Nanobody variants against a Streptomyces recombinase family protein

The target was a recombinase family protein from Streptomyces.

Target sequence: MRQSTARRTQSWMDRERADHARLYPHEVRIEVDPYGPLGAARRENLDRVVAQVRARGRNPRVCLYAPSFDGQVPRASLESAANYAERQSWQVGPQQFYTDPSGATAPQDRPGWSLVRQQVRAGFADGVVVITADVVSRQAAQYREELDWFEEHHGFIALVVSEPVTGLA

Starting nanobody (VHH), numbered sequentially along the chain: EVQLVESGGGLVQPGRSLTLSCAASGFSVGIFTMGWYRQAPGKQRELVAAIDGDDITYADSVKGRFTISRDNAKNSIYLQMNSLRPEDTALYYCARKQLNDPPGGADVWGQGTQVTVSS

Computed backbone of the complex, before any changes:
């Protein structure tokens, strides 16, 4: 309701800022940050795992994961993920890329994502590269569950494009 | 490290067949466009065949004689060359191409394998 005008909307600050905006004719707009502090947690775990792998004298090895559309291999997304890994000097195994049909399926119900988790659990991969957090889940709670799972199994999730943040550069 | 290694070149008589192999490491051949190029003495390097997902392209001069294929399990591509002619004599290169690279461009090249067709 209070999202109108030519302005963006939305939280506690919505109510207090609406009051302030009427008294002071400048308005503060707040974009929702659906991932909150999860990006920092992900980056911290990624750095930890990478450091541990390099301390053992090797570079990280990663899987690639992307959603498929129309039953087609998502070549553009997988290419971008592969290029990202190459820039990090991470190794990509010759068949360690996985896909699932695009959609609203929770990560634990996806056959391709389950294969990624198996690679990490078995020690054949130190992590996975995906393009965005949305690829894992649009729901922050599900994303948190996956980040926790990877941390527990000594693996990381890397994003080609980091999680959105509110105005921070 | 990303690498391409060609093999299978040699000296053959006209009309014979030869299979070139290209083994990739550090990346998956199923993700990228892969191609065979050749360069004859005194000529510019030319595309011979490319495989891009399910799409296969051949130079007009080799259509019907050459076949490109991919084996994802071996992370390799191949060029089956039939009915070889002296004009097929060249250094043959395997190459990896980004989707957004210009036509004829590639970002990773092998060292090449020589094919010589002569009686």
């Amino acid at each position: 309701m209070r999202q109108s005008t030519a302005r963006r909307t939305q939280s506690w600050m919505d109510r207090e800022r609406a009051d302030h905006a009427r008294l002071y004719p400048h308005e503060v707009r707040i974009e929702v940050d659906p991932y909150g502090p999860l990006g920092a947690a992900r980056r911290e775990n990624l750095d930890r795992v990478v450091a541990q792998v390099r301390a053992r004298g090797r570079n990280p090895r990663v899987c690639l994961y992307a959603p498929s559309f129309d039953g087609q291999v998502p070549r553009a997304s997988l290419e971008s993920a592969a290029n990202y890994a190459e820039r990090q000097s991470w190794q990509v195994g010759p068949q360690q890329f996985y896909t699932d049909p695009s959609g609203a399926t929770a990560p634990q119900d996806r056959p391709g994502w389950s294969l990624v988790r198996q690679q990490v659990r078995a020690g054949f991969a130190d992590g996975v590269v995906v393009i965005t957090a949305d690829v894992v889940s649009r729901q922050a709670a599900q994303y948190r569950e996956e980040l926790d799972w990877f941390e527990e199994h000594h693996g990381f999730i890397a994003l080609v494009v980091s999680e959105p943040v509110t105005g921070l550069a | 490290e990303v690498q391409l290694v060609e093999s299978g070149g040699g000296l053959v008589q006209p009309g014979r067949s030869l299979t070139l192999s290209c083994a990739a490491s550090g990346f998956s051949v199923g993700i990228f466009t892969m191609g065979w190029y050749r360069q004859a003495p005194g000529k510019q390097r030319e595309l011979v065949a490319a495989i891009d997902g399910d799409d296969i392209t051949y130079a007009d001069s080799v259509k019907g004689r050459f076949t490109i294929s991919r084996d994802n399990a071996k992370n390799s591509i191949y060029l089956q060359m039939n009915s070889l002619r002296p004009e097929d004599t060249a250094l043959y290169y395997c190459a990896r191409k980004q989707l957004n690279d210009p036509p004829g461009g590639a970002d990773v090249w092998g060292q090449g394998t020589q094919v010589t067709v002569s009686s």

All structures and binding effects were computed rather than measured, and may be mistaken.

The first variant combined p.Phe27Trp, p.Ile31Leu, p.Asp52Leu and p.Arg96Trp in the nanobody, and ranked far worse than the starting design. Originally, Phe27 in CDR1 had grazed the target, while Ile31 lay against target Leu78, Glu79 and Phe97. Asp52 in CDR2 and Arg96 in CDR3 had formed salt bridges with target Arg75 and Glu86, respectively. The variant could not be placed reliably on the target. Replacing both charges with hydrophobic groups was a plausible cause, although no substitution was isolated.

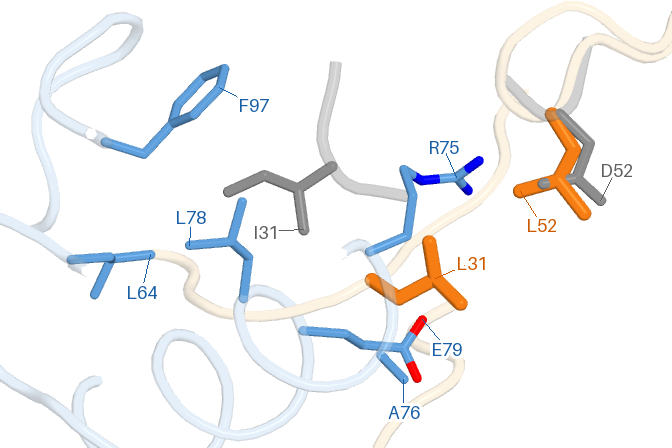
Substitutions p.Ile31Leu and p.Asp52Leu overlaid on the starting pose, with old side chains gray, new ones orange, and target residues, including Arg75, Leu78 and Phe97, blue. Only one of the repeated predictions is pictured each time, with dashes for its possible hydrogen bonds; the discussion ignores those that don't recur across predictions.

With p.Phe27Ile, p.Asp52Tyr, p.Arg96Tyr and p.Lys97Asn, predicted affinity fell sharply, and the starting design remained the current lead. Binder Phe27 and Lys97 had made only marginal contacts, the latter with target Glu79. No dependable complex emerged. Tyrosine can form hydrogen bonds but normally carries no charge, so the same two salt bridges were presumably forfeited.

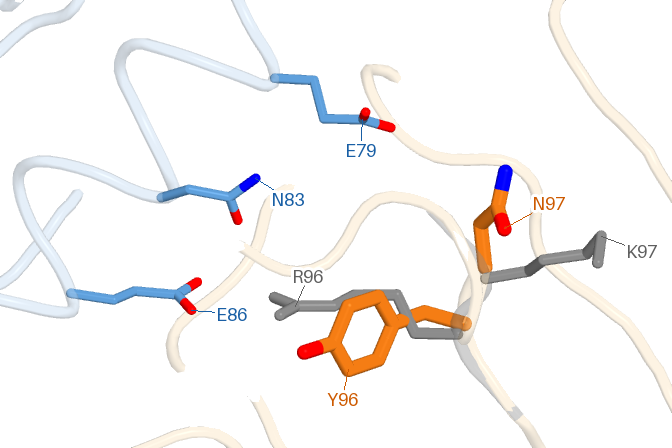
Overlay of p.Lys97Asn and p.Arg96Tyr near target Glu79, Asn83 and Glu86.

The single CDR2 substitution p.Gly53Arg greatly decreased predicted affinity. Gly53 had just reached target Arg75, next to the salt bridge made by binder Asp52. The variant's binding mode was unresolved, but a long, positive side chain here may have crowded or repelled the target arginine.

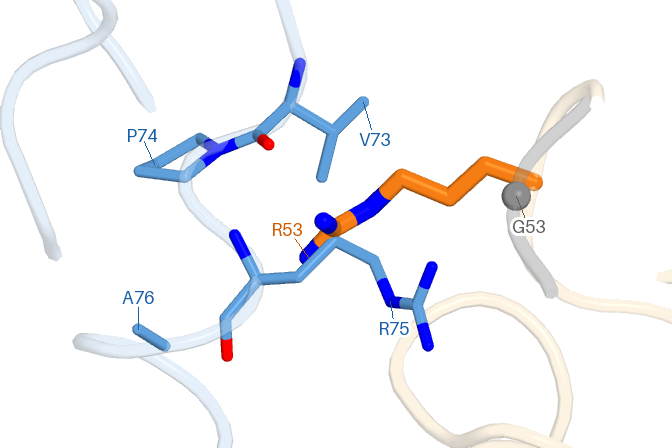
Overlay of p.Gly53Arg near target Val73, Pro74, Arg75 and Ala76.

A variant carrying p.Phe27Leu, p.Ser28Asp, p.Phe32Tyr and p.Leu99Met was expected to be a much weaker binder. In the current lead, Ser28 hydrogen-bonded to the backbone of target Pro94, Phe32 rested on target Glu79 and Ala82, and Leu99 met target Ala76 and Glu79. A new charge or hydroxyl could have disturbed these contacts, but there was no reliable pose from which to judge.

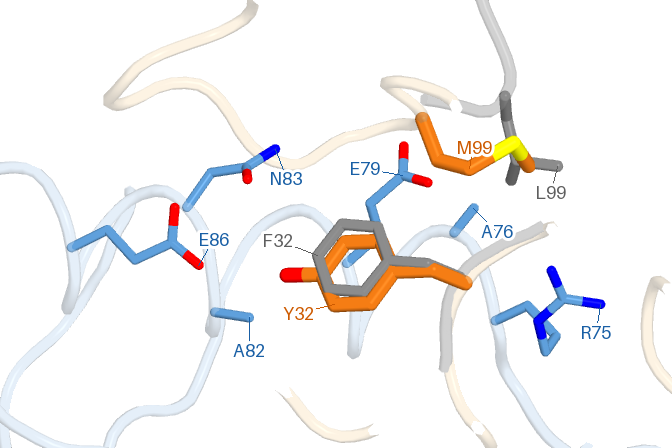
Overlay of p.Leu99Met and p.Phe32Tyr near target Ala76, Glu79 and Ala82.

Changing CDR3 with p.Gln98Pro, p.Leu99Arg and p.Asp101Ser produced a far worse ranking. Gln98 had hydrogen-bonded to target Asn83, and the Leu99 backbone to target Glu79, whereas Asp101 had no persistent contact. The new geometry was uncertain. Proline lacks the side-chain amide and restricts the backbone, so it could have compromised both bonds, though its effect was not separated from the others.

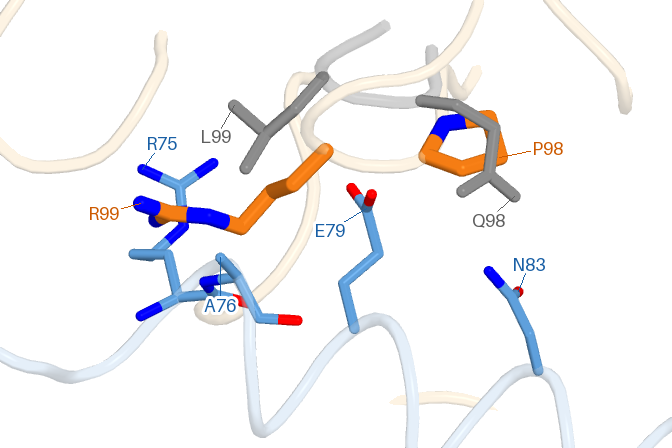
Overlay of p.Leu99Arg and p.Gln98Pro near target Ala76, Glu79 and Asn83.

The CDR1 substitution p.Gly30Leu increased predicted affinity. Gly30 had only brushed target Arg75, whereas Leu30 formed a backbone hydrogen bond to it and set its side chain against target Phe97. Covering part of this aromatic ring with a nonpolar group apparently outweighed the loss of the hydrogen bond between binder Ser28 and target Pro94. This variant became the current lead.

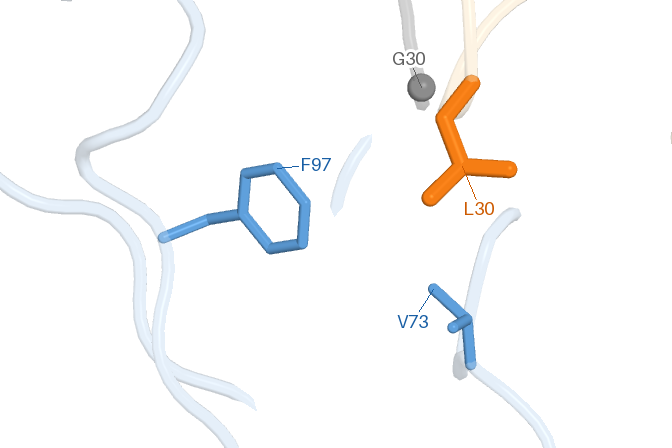
Close-up of p.Gly30Leu with target Val73 and Phe97.

Nearby in CDR1, p.Ser28Tyr caused a large fall in predicted affinity. Ser28 had lain against target Pro94 and Phe97. Tyrosine kept both contacts and also reached target Gln95, while binder framework residue Asn75 lost its contact with Pro94. The larger ring may have displaced its neighbors, but these modest changes did not explain the size of the fall.

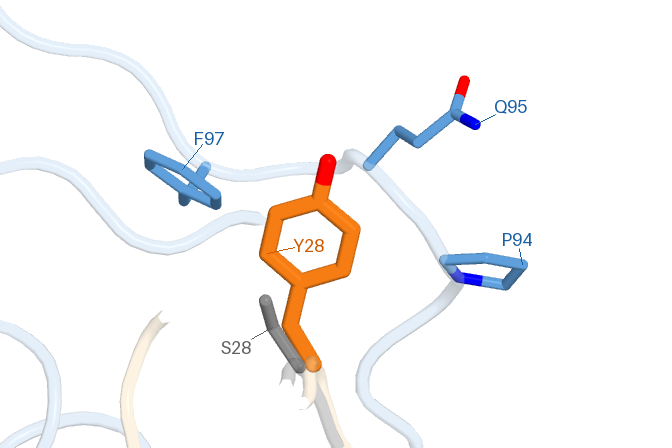
Close-up of p.Ser28Tyr with target Pro94, Gln95 and Phe97.

The combination of p.Leu30Glu, p.Gln98Asn, p.Leu99Arg and p.Ala106Pro ranked far worse than the current lead and gave no trustworthy pose. It put charges in place of the leucines that had touched target Phe97 and Ala76, and shortened the amide side chain that had reached target Asn83. Any of these changes could have been costly. Binder Ala106 had made no stable contact.

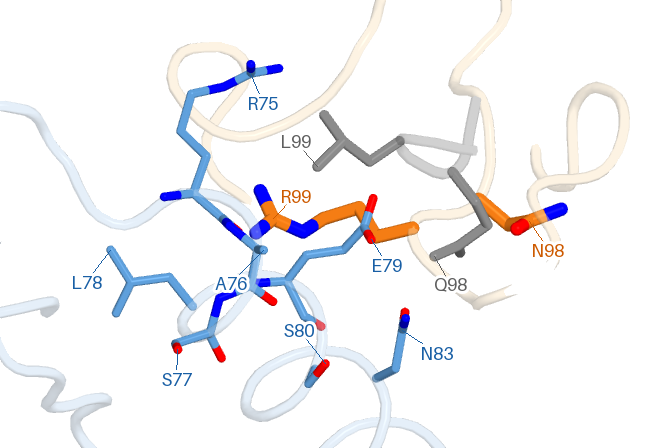
Overlay of p.Leu99Arg and p.Gln98Asn near target Ala76, Glu79 and Asn83.

With p.Leu99Ile, p.Asn100Ser, p.Asp101Asn and p.Ala106Pro in CDR3, predicted affinity rose. Ile99 kept the backbone hydrogen bond to target Glu79, while its packing shifted from target Ala76 to Arg75 and Glu79. Ser100 came just within reach of Glu79, and binder positions 101 and 106 still had no lasting contact. Isoleucine may have better fitted the aliphatic stems of the two charged target residues, and removing Asp101 may have eased repulsion from the acidic helix. The contributions could not be separated, and all four substitutions were carried forward.

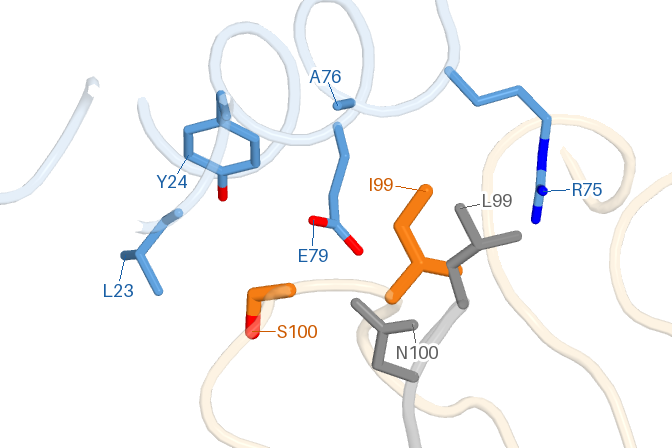
Close-up of p.Leu99Ile and p.Asn100Ser with target Arg75, Ala76 and Glu79.

Introducing p.Ile31Glu, p.Gln98Tyr and p.Pro102Trp sharply decreased predicted affinity, and no convincing complex was obtained. Glutamate at position 31 would have brought a negative charge to a site bordered by target Leu78, Phe97 and the like-charged Glu79. Tyrosine might also have been too bulky to reproduce the bond from binder Gln98 to target Asn83. Pro102 had not consistently touched the target.

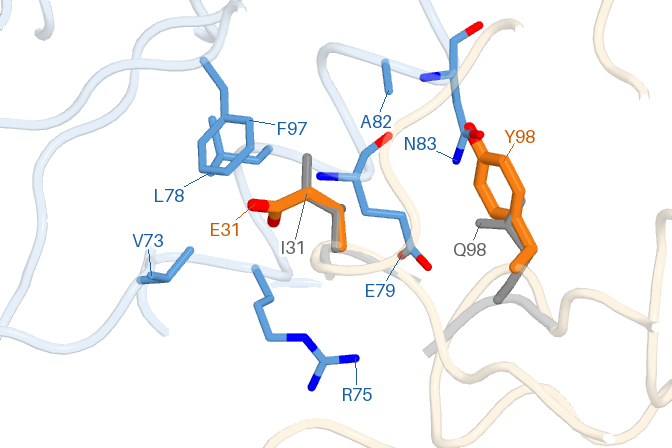
Overlay of p.Ile31Glu and p.Gln98Tyr near target Leu78, Glu79, Asn83 and Phe97.

On its own, p.Arg96Lys ranked far worse. Arg96 had formed the salt bridge with target Glu86, and although lysine preserved the charge, the variant had no well-defined pose. Positive charge alone therefore seemed insufficient. The longer reach of arginine, or its flat guanidinium group with several hydrogen-bond donors, probably mattered.

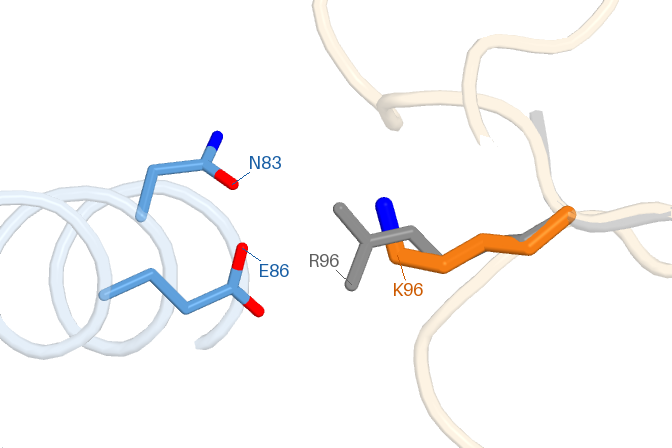
Overlay of p.Arg96Lys near target Asn83 and Glu86.

A variant with p.Phe27Tyr, p.Phe32Thr and p.Ser100Lys was expected to be a far weaker binder, and its placement was uncertain. Of the three original residues, only Phe32 had packed substantially, against target Glu79 and Ala82. Threonine would cover much less of that helix surface, although the other two substitutions may also have contributed.

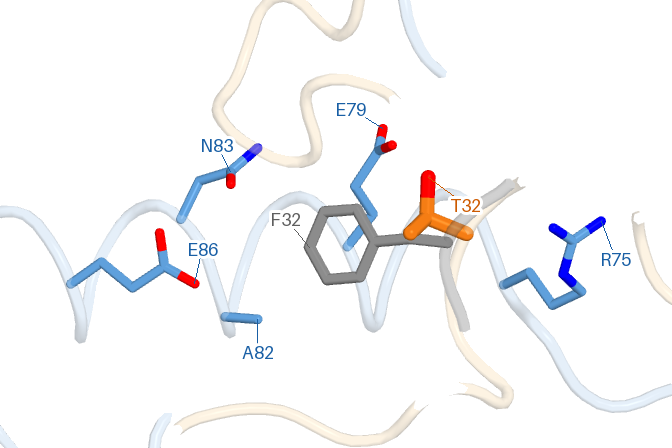
Overlay of p.Phe32Thr near target Glu79, Ala82 and Asn83.

With p.Thr33Ile, p.Ile56Thr and p.Pro103Gly, one in each CDR, the modelled interface improved. Binder residue 33 only skimmed target Arg75 before and after, and residues 56 and 103 had no persistent target contact in either form. Their contacts thus did not explain the gain, which may have reflected altered loop shape or flexibility. All three substitutions entered the current lead.

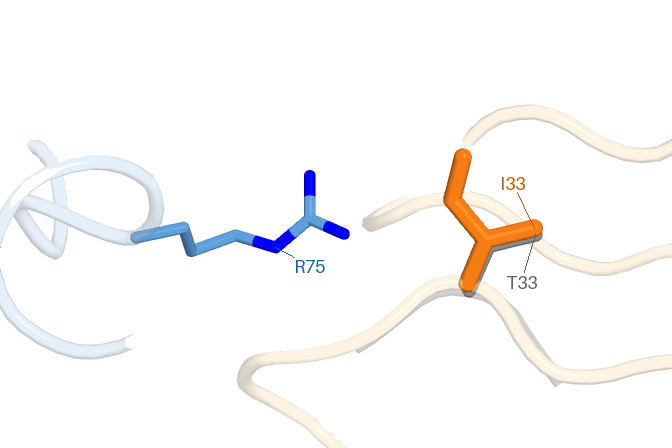
Close-up of p.Thr33Ile with target Arg75.

Predicted affinity was next assessed for p.Leu30Gly, and it decreased. In the current lead, Leu30 lay against target Val73 as well as Phe97. Glycine retained the backbone hydrogen bond to target Arg75 but lost both nonpolar contacts. Binder Ser28 also parted from target Pro94, and binder Asn72 lost its backbone hydrogen bond to target Gln95. The advantage of leucine therefore appeared to lie in its side chain, which may also have steadied neighboring contacts.

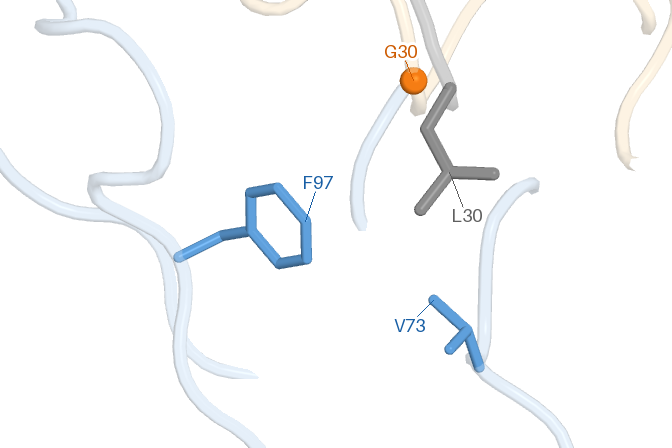
Close-up of p.Leu30Gly with target Val73 and Phe97.

Together, p.Phe27Tyr, p.Arg96His and p.Ile99Val ranked far worse and yielded no reliable binding mode. Histidine, shorter than arginine and mostly neutral, was unlikely to maintain the salt bridge to target Glu86. Valine offered less surface than Ile99 for contact with target Arg75 and Glu79. The earlier lysine result pointed toward position 96, without excluding the others.

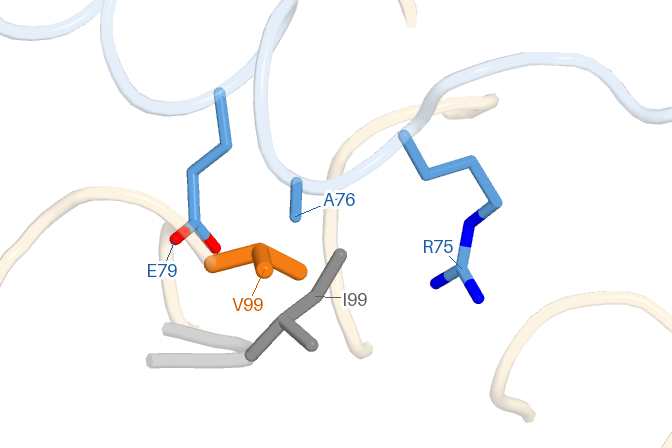
Overlay of p.Ile99Val near target Arg75, Ala76 and Glu79.

After p.Ile33Leu, p.Asp52Leu and p.Gly53Ser, the modelled interface deteriorated greatly. Leu52 rested against target Arg75 where aspartate had formed a salt bridge, and Leu33 no longer grazed that arginine. Binder Ile31 also lost its backbone hydrogen bond to it. New hydrogen bonds, from Ser53 to target Arg75 and from binder Ser28 to the backbone of target Pro94, did not compensate. This suggested that Arg75 was better served by a charged partner, although position 52 was never changed alone.

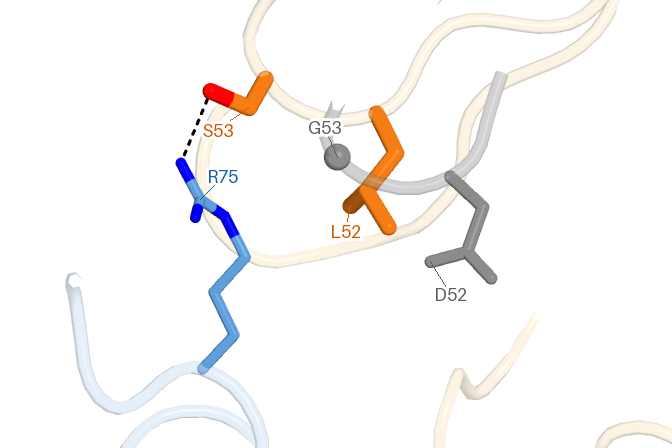
Close-up of p.Asp52Leu and p.Gly53Ser with target Arg75.

For p.Leu30Ile, p.Asp52Leu and p.Ser100Asp, predicted affinity fell steeply, and the complex could not be modelled with confidence. In the current lead, Ser100 by then hydrogen-bonded to target Glu79 through both backbone and side chain, so aspartate would have brought two negative charges together. The variant also removed the acidic partner of target Arg75 and altered the branching of the side chain facing target Val73 and Phe97.

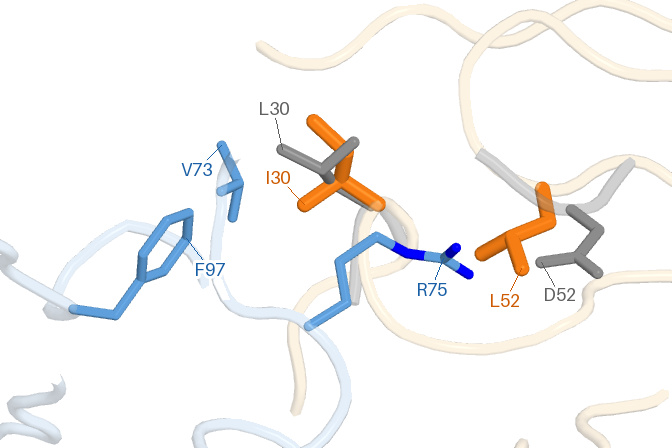
Overlay of p.Leu30Ile and p.Asp52Leu near target Val73, Arg75 and Phe97.

Combining p.Gly26Lys, p.Leu30His, p.Phe32Trp and p.Ser100Leu gave a variant expected to be a much weaker binder. No dependable pose was available to show why. Leu100 lacked the hydroxyl that had bonded to target Glu79, His30 was more polar than the leucine against target Val73 and Phe97, and Trp32 needed more room over target Ala82. Lys26 added bulk where glycine had lightly touched target Glu86 and Val92.

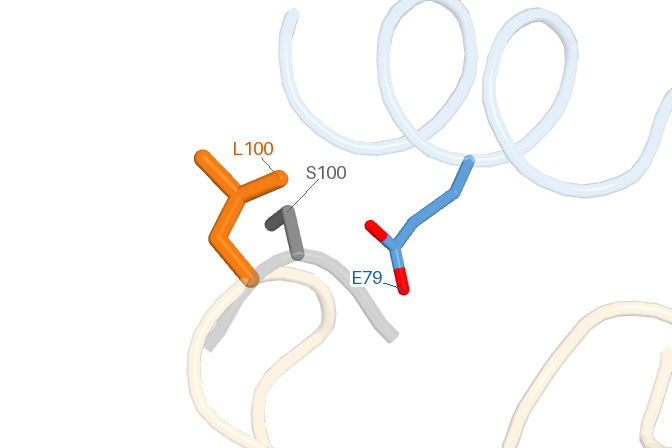
Overlay of p.Ser100Leu near target Glu79.

The best design overall carried p.Gly30Leu, p.Thr33Ile, p.Ile56Thr, p.Leu99Ile, p.Asn100Ser, p.Asp101Asn, p.Pro103Gly and p.Ala106Pro. It ranked far better than the starting design, and its interface was predicted with confidence.

Final sequence: EVQLVESGGGLVQPGRSLTLSCAASGFSVLIFIMGWYRQAPGKQRELVAAIDGDDTTYADSVKGRFTISRDNAKNSIYLQMNSLRPEDTALYYCARKQISNPGGGPDVWGQGTQVTVSS

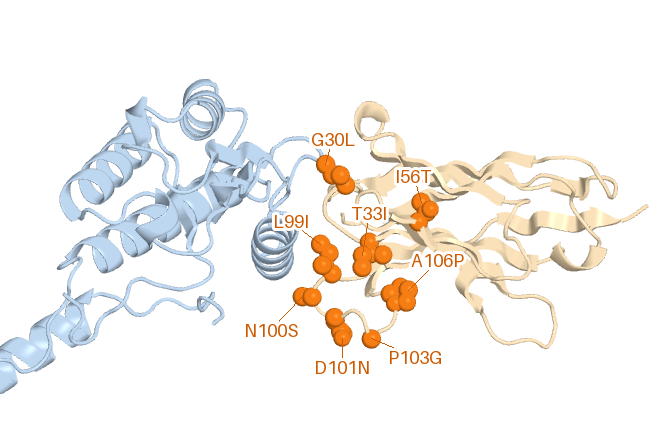
The final complex, with the target pale blue, the binder pale orange, and side chains that differ from the start as orange spheres.

Overall, the predictions favored a binder that paired the charged and polar residues of the target's helical surface. Binder Asp52 met target Arg75, and binder Arg96 met target Glu86, a role that lysine did not fill. In CDR3, the Gln98 amide bonded to target Asn83, while the Ser100 hydroxyl and the backbones of Ile99 and Ser100 engaged target Glu79. Beside these bonds, the models favored nonpolar side chains: Leu30 and Ile31 over target Val73, Leu78 and Phe97, aromatic Phe32 over target Glu79 and Ala82, and Ile99 along target Arg75 and Glu79. A small residue suited position 28, next to target Pro94, and framework residues Val2, Asn72 and Asn75 of the binder completed the interface.

The clearest changes to avoid, each predicted to weaken binding on its own, were tyrosine at binder position 28, glycine at 30, arginine at 53 and lysine at 96. With less certainty, the combined variants argued against removing the charge at 52, placing charges at 30, 31 or 99, or replacing Phe32 or Gln98.